User: Which surface of the target does this nanobody cover? The target is a DUF2267 domain-containing protein from a Myxococcales bacterium.

Target sequence: MPSLADALKDPQKKPAIVDDCLALIESEVKSKNFIIKAGYKTVSGFKPGFVRNVVSDLLPEFAKALEPLHEEAQSGGKDVVAHFSANAGRAADAMLSITDQKAERSTNGVVKKAYSTLRGTAKSNVEAAIPALARLVVKYSS

Starting nanobody: DVQLVESGGGLVQPGGSLRLSCAASESIIRFNTMAWYRQGPGEQRELVAVIFIDRSTYYADSVKGRFTISRDNAKNMVYLLMSNLRPEDTAVYYCNRLFGGPWGQGTQVTVSS

In silico complex, binder last:
Amino acid sequence: MPSLADALKDPQKKPAIVDDCLALIESEVKSKNFIIKAGYKTVSGFKPGFVRNVVSDLLPEFAKALEPLHEEAQSGGKDVVAHFSANAGRAADAMLSITDQKAERSTNGVVKKAYSTLRGTAKSNVEAAIPALARLVVKYSS
Amino acid sequence: DVQLVESGGGLVQPGGSLRLSCAASESIIRFNTMAWYRQGPGEQRELVAVIFIDRSTYYADSVKGRFTISRDNAKNMVYLLMSNLRPEDTAVYYCNRLFGGPWGQGTQVTVSS
């Protein structure tokens, strides 16, 4: 069965997946406090397409990190969105483990400072987005 | 590193106004964001206002409608116009880039009757 990770290897599918992820991010940011909104605008302004490139580069690693949760739902005959939502903490931790490592290795001081500033609330914000993310997993893994 | 010098603080009565200034050692047109933070007695430093190169602004709910951030790129200045000041606005005020450092000395604002 095709996975999200498999779909991301297809150069004709990947741009649509990235577009959907960008739309998800922008929708989530609209409901967040002014610090997150200002932070998102700051990062988006580094150069044209910066956020898109970051998403495009991270998605394969995120998809791989979320595979255990997806496989649990499939093998257990569970609704994927419900399973991800019930395990939003695990999903968020898996994703943040990846971004934590990327930020630690980054040589860009602004990126490191922005990440450390936002990290304290990152888990709860990622958890809130997990149901929407799970719908993307279902959309592109069938 | 850019050096930032805050000034314009002082003692004011509730309802009063102050205009804080932030002088930069380098051209601020290079920075997409400039921001004001404040740190009250025994509190952590908190973001108050942000202004972008395109002049769009963001404010903490506690100061929205009372404070105005602005930037003068030609003079390398950032300002915070504070009006209708309240005792809870008492703090040391700092300017910086959003996600920047290091911090300057700040400027003390005290709102007391």
């Amino acid at each position: 069965m095709p996975s999200l990770a498999d779909a991301l290897k297809d150069p004709q599918k990947k741009p649509a997946i990235v577009d959907d992820c960008l739309a998800l991010i922008e929708s989530e940011v609209k409901s967040k406090n002014f610090i997150i909104k200002a932070g998102y605008k700051t990062v988006s302004g580094f150069k044209p397409g910066f956020v898109r490139n970051v998403v495009s580069d991270l998605l394969p690693e995120f998809a791989k990190a979320l595979e255990p949760l997806h496989e649990e739902a499939q093998s257990g005959g569970k609704d994927v969105v419900a399973h991800f939502s019930a395990n939003a903490g695990r999903a968020a931790d898996a994703m943040l483990s990846i971004t934590d490592q990327k930020a630690e290795r980054s040589t860009n001081g602004v990126v490191k400072k922005a990440y450390s500033t936002l990290r304290g609330t990152a888990k709860s914000n990622v958890e809130a987005a997990i149901p929407a993310l799970a719908r993307l997993v279902v959309k592109y893994s069938s | 590193d850019v050096q930032l010098v805050e000034s314009g603080g002082g003692l004011v009565q509730p309802g009063g106004s102050l205009r804080l200034s932030c002088a930069a050692s380098e051209s601020i047109i290079r920075f997409n964001t400039m921001a004001w933070y404040r740190q009250g007695p025994g509190e952590q430093r908190e973001l108050v206002a942000v202004i972008f190169i395109d002049r769009s602004t963001y404010y903490a709910d506690s100061v929205k409608g009372r404070f105005t951030i602005s930037r003068d790129n030609a003079k390398n200045m950032v300002y915070l116009l504070m009006s209708n000041l309240r005792p809870e606005d008492t703090a040391v005020y700092y300017c910086n880039r959003l996600f920047g450092g290091p911090w300057g000395q700040g400027t003390q604002v005290t709102v007391s009757s």

Advisor: It covers a helical patch, running from target F34 to T42 and including K113, A114 and T117. The binder's three CDR loops take part, as do its framework residues L47 and A60. Numbering is sequential along each chain and follows no antibody scheme. All structures and binding outcomes here are computational estimates, with no measurement behind them.

User: Binder N32, in CDR1, only grazes target K41, T42 and G45. What does N32→P do?

Advisor: It is predicted to impair binding. The proline finds no lasting contact, and although binder T33 and S56 gain hydrogen bonds, binder Y58 loses target K41. The rigid ring may fit the loop poorly in this setting. The starting design remains the incumbent, the best so far and the base for each new variant.

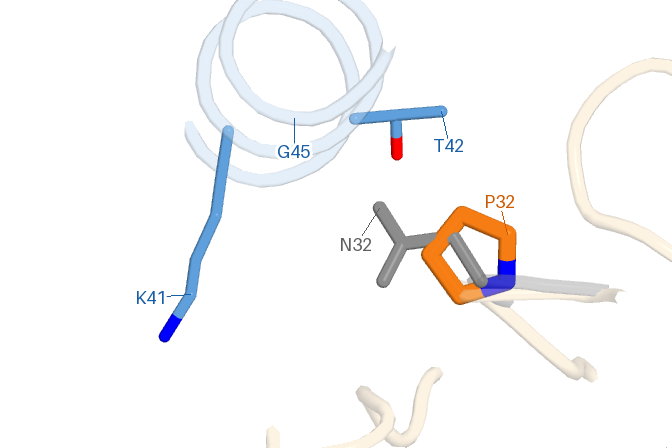
N32→P beside target K41, T42 and G45, with the old side chain gray, the new one orange and target residues blue. Each close-up shows one of several predicted models, with close polar atoms joined by dashes; the text counts only contacts that most of the models share.

User: In CDR2, binder F52 rests on target A38, K41 and T42. How about F52→D?

Advisor: This mutation is predicted to be severely damaging. No reliable bound arrangement emerges. A small, charged aspartate probably cannot replace a ring covering alanine and the hydrocarbon stem of lysine.

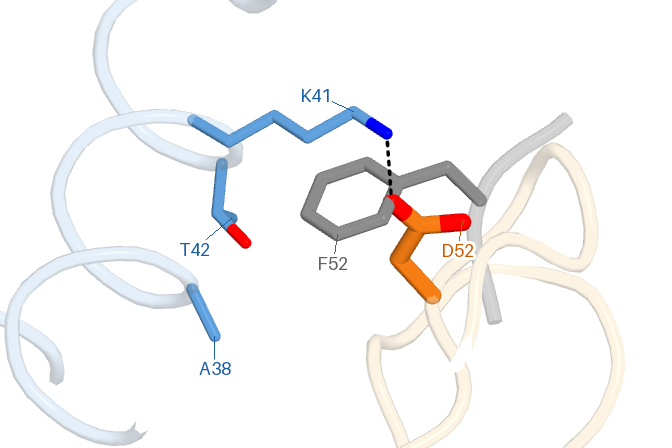
F52→D with target A38, K41 and T42.

User: Binder Y58, also in CDR2, lies against target K37, A38 and K41. What happens with Y58→M?

Advisor: It is predicted to improve binding, and this variant becomes the incumbent. Methionine touches target F34, K37 and A38. Binder V50 gains target F34 and A38, and binder T33 hydrogen-bonds to target T42, which binder F52 and F99 stop touching. A flexible, nonpolar chain may let this hydrophobic patch settle together.

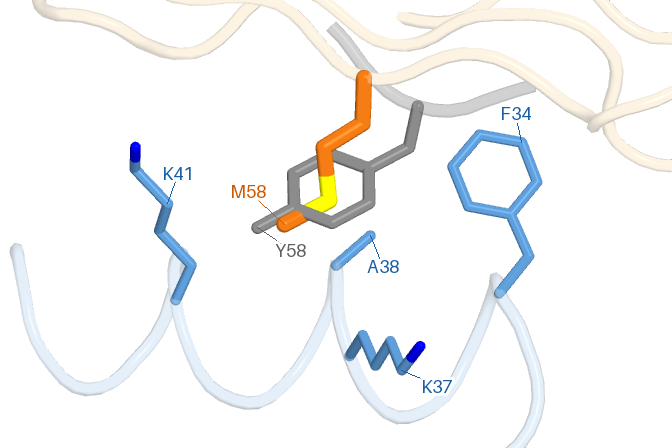
Y58→M with target F34, K37, A38 and K41.

User: Binder T33, in CDR1, now both touches and hydrogen-bonds to target T42. And T33→S?

Advisor: Serine is predicted to impair binding. It keeps both interactions, but binder V50 loses target A38. Threonine's methyl group may help hold the local geometry.

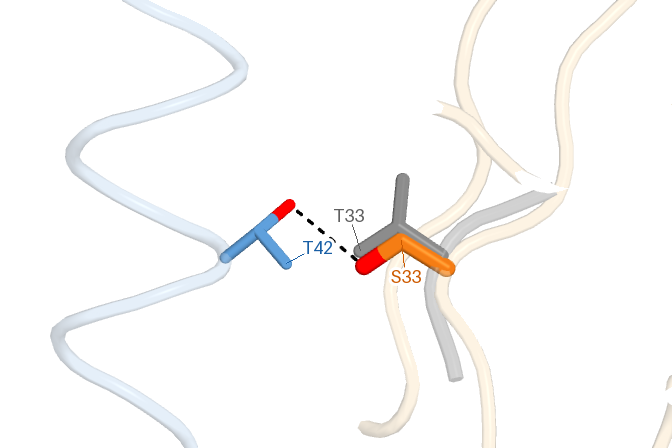
T33→S beside target T42.

User: Binder F52 currently contacts target A38 and K41. What of F52→Y?

Advisor: That is predicted to be damaging. Tyrosine hydrogen-bonds to the backbone of target A38 and touches K41 and T42, but binder T33 loses its hydrogen bond and binder V50 leaves target A38. The hydroxyl seems to make its bond at its neighbours' expense.

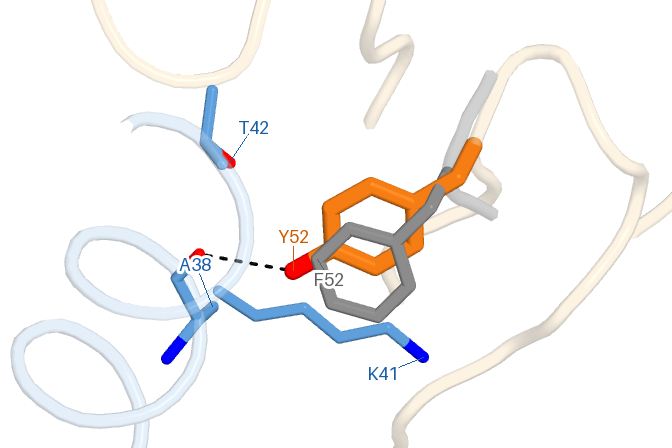
F52→Y with target A38, K41 and T42.

User: In CDR3, binder F99 sits among target I35, G39, K113, A114, T117 and L118. How does F99→Y fare?

Advisor: It is predicted to be tolerated, with no clear gain, so the incumbent keeps phenylalanine. Tyrosine hydrogen-bonds to the backbones of target I35 and G39 while giving up K113 and L118. The new bonds may roughly offset the lost packing.

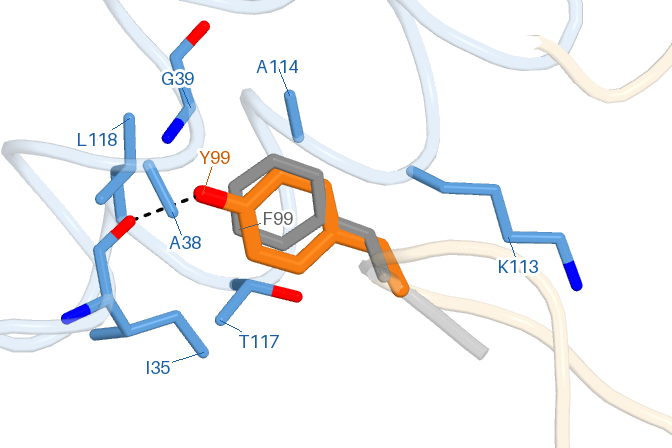
F99→Y amid target I35, G39, K113, A114, T117 and L118.

User: Back at binder T33, with its hydrogen bond to target T42, what does T33→H do?

Advisor: It is predicted to impair binding greatly. Histidine still touches target T42 but makes no hydrogen bond, and binder V50 and F99 lose target A38 and L118, respectively. The ring is probably too bulky to reproduce the hydroxyl's geometry.

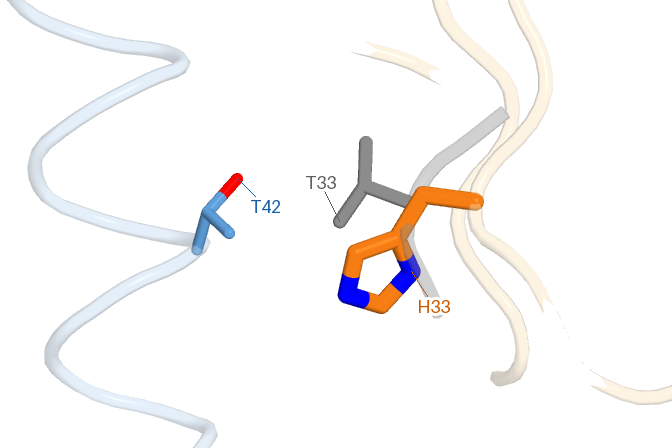
T33→H beside target T42.

User: And F99→D, replacing the binder ring that spans from target I35 and G39 to the helix around A114?

Advisor: Aspartate is predicted to be highly damaging. It holds no consistent contact with the target. It likely fills too little space, and burying its charge in this largely nonpolar site would be costly.

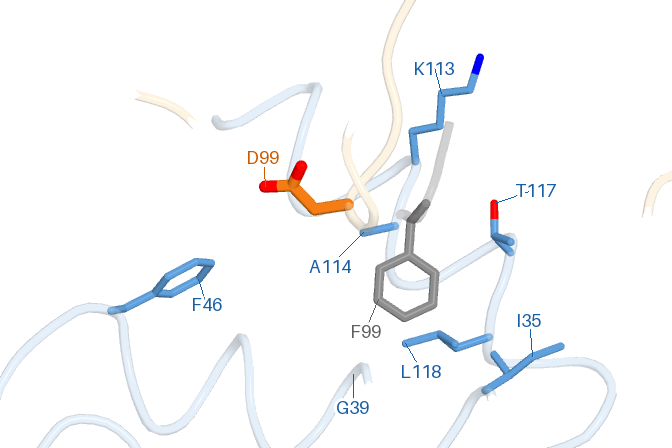
F99→D with target I35, G39, F46, K113, A114, T117 and L118.

User: Binder L98, in CDR3, leans on target A38. What follows from L98→G?

Advisor: The mutation is predicted to impair binding. Glycine has no stable contact, and binder F99 loses target I35, A114 and L118 while gaining A38. Binder N32 adds a hydrogen bond to the backbone of target T42, apparently too little to compensate. Removing the side chain may loosen the loop that positions F99.

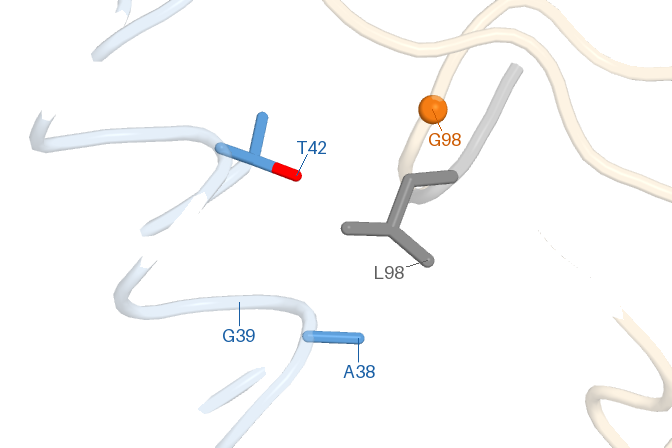
L98→G near target A38, G39 and T42.

User: T33→V swaps the hydroxyl of the binder threonine bonded to target T42 for a methyl. What is the result?

Advisor: It is predicted to be very damaging. Valine touches target T42 without a hydrogen bond, while binder F52 loses target A38 and binder F99 loses target L118. Since valine has nearly threonine's shape and serine costs less, the hydroxyl appears to matter more than the methyl.

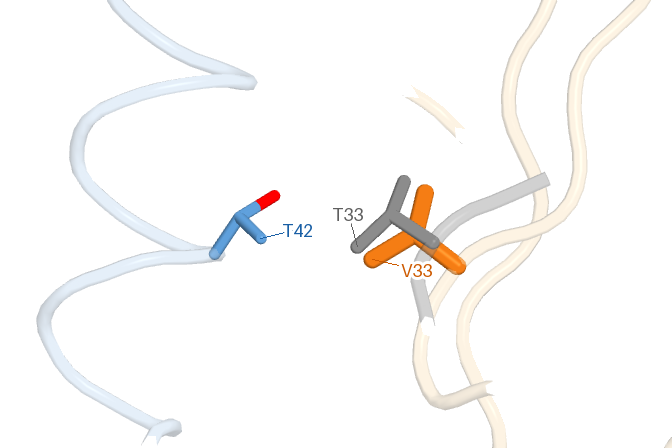
T33→V beside target T42.

User: What about F52→W, enlarging the binder ring over target A38 and K41?

Advisor: Tryptophan is predicted to leave binding about unchanged, and the incumbent stands. It keeps both contacts and hydrogen-bonds to target T42, but binder T33 loses its own bond there and binder V50 loses target A38. That looks like an even trade.

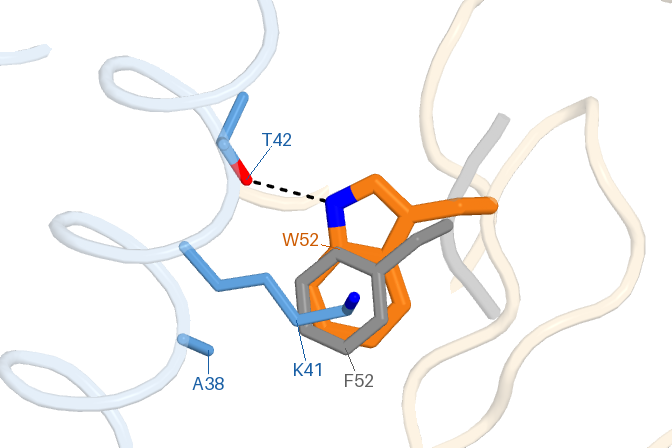
F52→W with target A38, K41 and T42.

User: Binder L98 still touches target A38. How does L98→R turn out?

Advisor: Arginine is predicted to be advantageous, and it joins M58 in the incumbent. It lies against target T42, while binder N32 now touches target G45 and hydrogen-bonds to the backbones of T42 and G45. Binder F52 loses target A38, and binder F99 loses target I35. Arginine forms no salt bridge with the target, so the benefit may come from a shift that brings CDR1 closer.

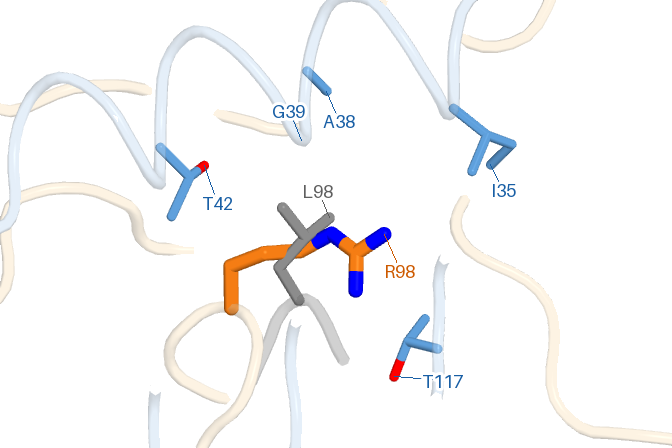
L98→R with target I35, A38, G39, T42 and T117.

User: In this incumbent, binder F99 contacts target G39, T42, K113, A114, T117 and L118. What does F99→Y do here?

Advisor: Now it is predicted to impair binding sharply. Tyrosine ends up on a different patch, touching target D100, Y115, S116 and R119 and hydrogen-bonding to E104, and binder N32 loses both its bonds to the target backbone. With R98 in the binder, the original site may no longer have room for the hydroxyl.

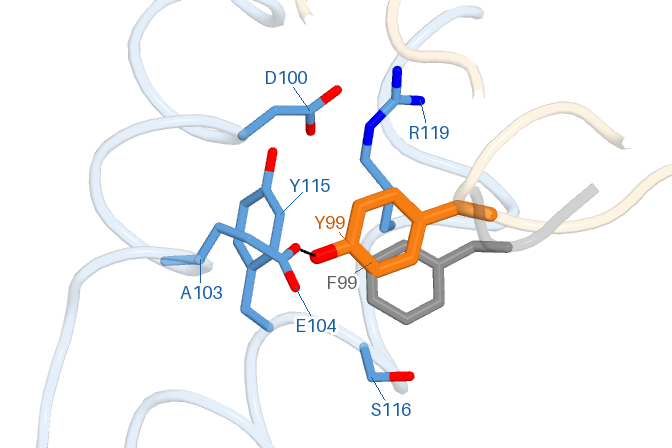
F99→Y with target D100, E104, Y115, S116 and R119, the old binder laid onto the new pose.

User: Binder N32 touches target G45 and bonds to the backbones of T42 and G45. How does N32→P fare in this setting?

Advisor: It is predicted to improve binding, giving an incumbent with P32, M58 and R98. Proline gives up those hydrogen bonds but nestles against target G45 and F46, and binder F52 regains target A38. The mutations adopted since the start probably bring the loop close enough for proline's nonpolar ring to find a partner it previously lacked.

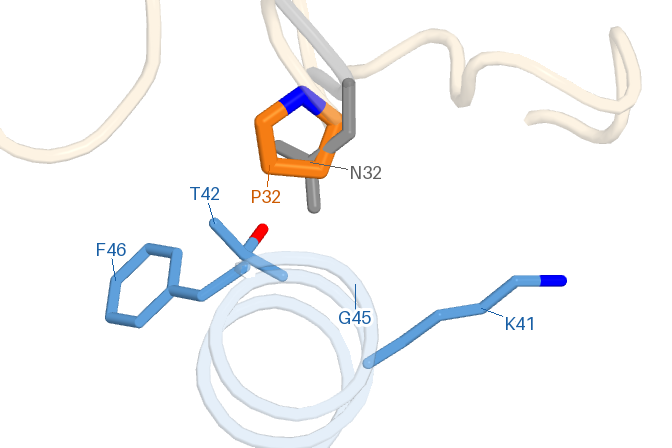
N32→P with target K41, T42, G45 and F46.

User: With binder F52 again on target A38 and K41, what comes of F52→W?

Advisor: This time it is predicted to be severely damaging. The variant has no dependable placement on the target, leaving no contacts to explain the result. Perhaps the fit with binder P32 and R98 leaves less freedom to accommodate a larger ring.

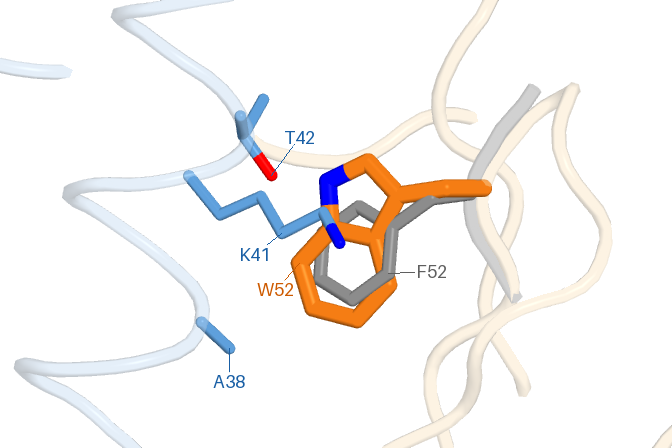
F52→W laid onto the earlier design's pose, with target A38, K41 and T42.

User: Binder R98 rests against target T42. What about R98→Q?

Advisor: Glutamine is predicted to be tolerated, without a clear advantage, so arginine stays. It keeps the contact with target T42 and adds a hydrogen bond to it. This suggests that a long polar chain suffices and the positive charge is dispensable.

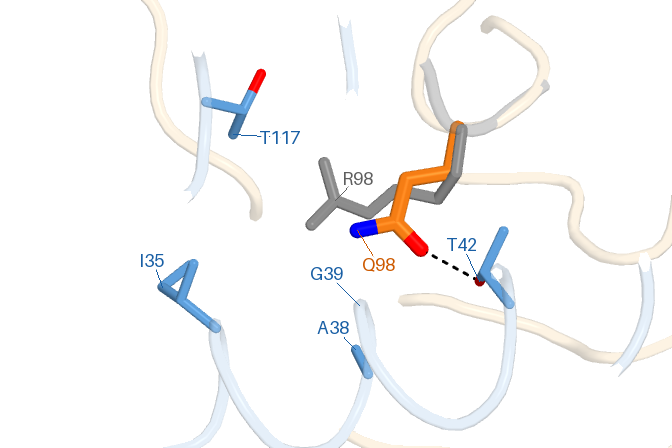
R98→Q with target I35, A38, G39, T42 and T117.

User: Binder G100, in CDR3, just brushes target K113. What does G100→S do?

Advisor: It is predicted to impair binding drastically. No trustworthy complex emerges, and so faint an original contact cannot explain that. The loop may need a backbone shape or tight clearance that only glycine allows.

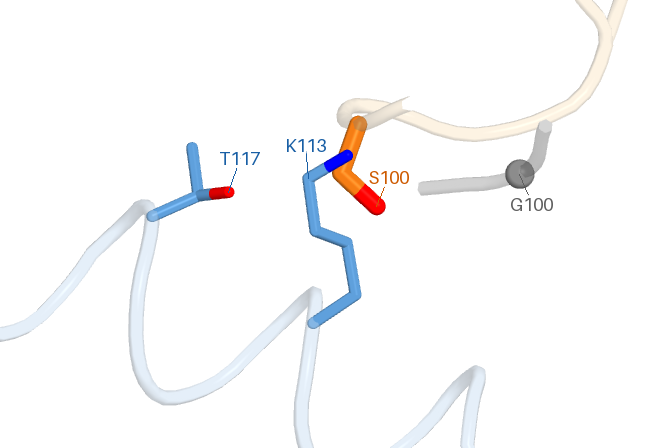
G100→S laid onto the earlier design's pose, with target K113 and T117.

User: Which design is best overall?

Advisor: The one carrying Y58→M, L98→R and N32→P, which together are predicted to improve binding greatly over the start. Its interface is modelled with confidence.

Final nanobody: DVQLVESGGGLVQPGGSLRLSCAASESIIRFPTMAWYRQGPGEQRELVAVIFIDRSTMYADSVKGRFTISRDNAKNMVYLLMSNLRPEDTAVYYCNRRFGGPWGQGTQVTVSS

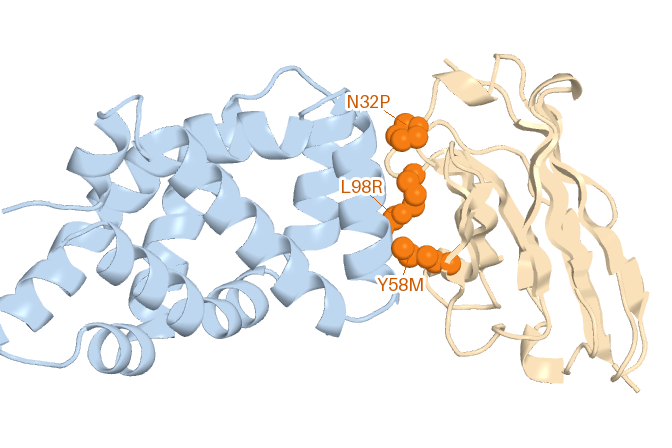
The whole final complex, with the target pale blue, the binder pale orange and side chains that differ from the start as orange spheres.

User: What does this target want from a binder?

Advisor: The predictions favor nonpolar cover for target F34, I35 and A38, supplied by binder L47, V50, A60 and a flexible M58. They favor phenylalanine at binder 52, over target A38 and K41, and at binder 99, between target G39 and T42 on one side and K113, A114 and T117 on the other.

Polar contacts complete the modelled interface: binder D54 forms a salt bridge with target K41, and binder S56 hydrogen-bonds to the same lysine. Around target T42, the predictions favor threonine at binder 33 and a long polar chain, arginine or glutamine, at 98. Proline at binder 32 is favored once it can reach target G45 and F46.

In the binder, they argue against aspartate at 52 or 99, tyrosine at 52, glycine at 98, serine at 100, and losing the hydroxyl at 33. W52 and Y99 are predicted to be tolerated in an earlier background but very damaging in later ones, so plain phenylalanine is the favored ring at both positions.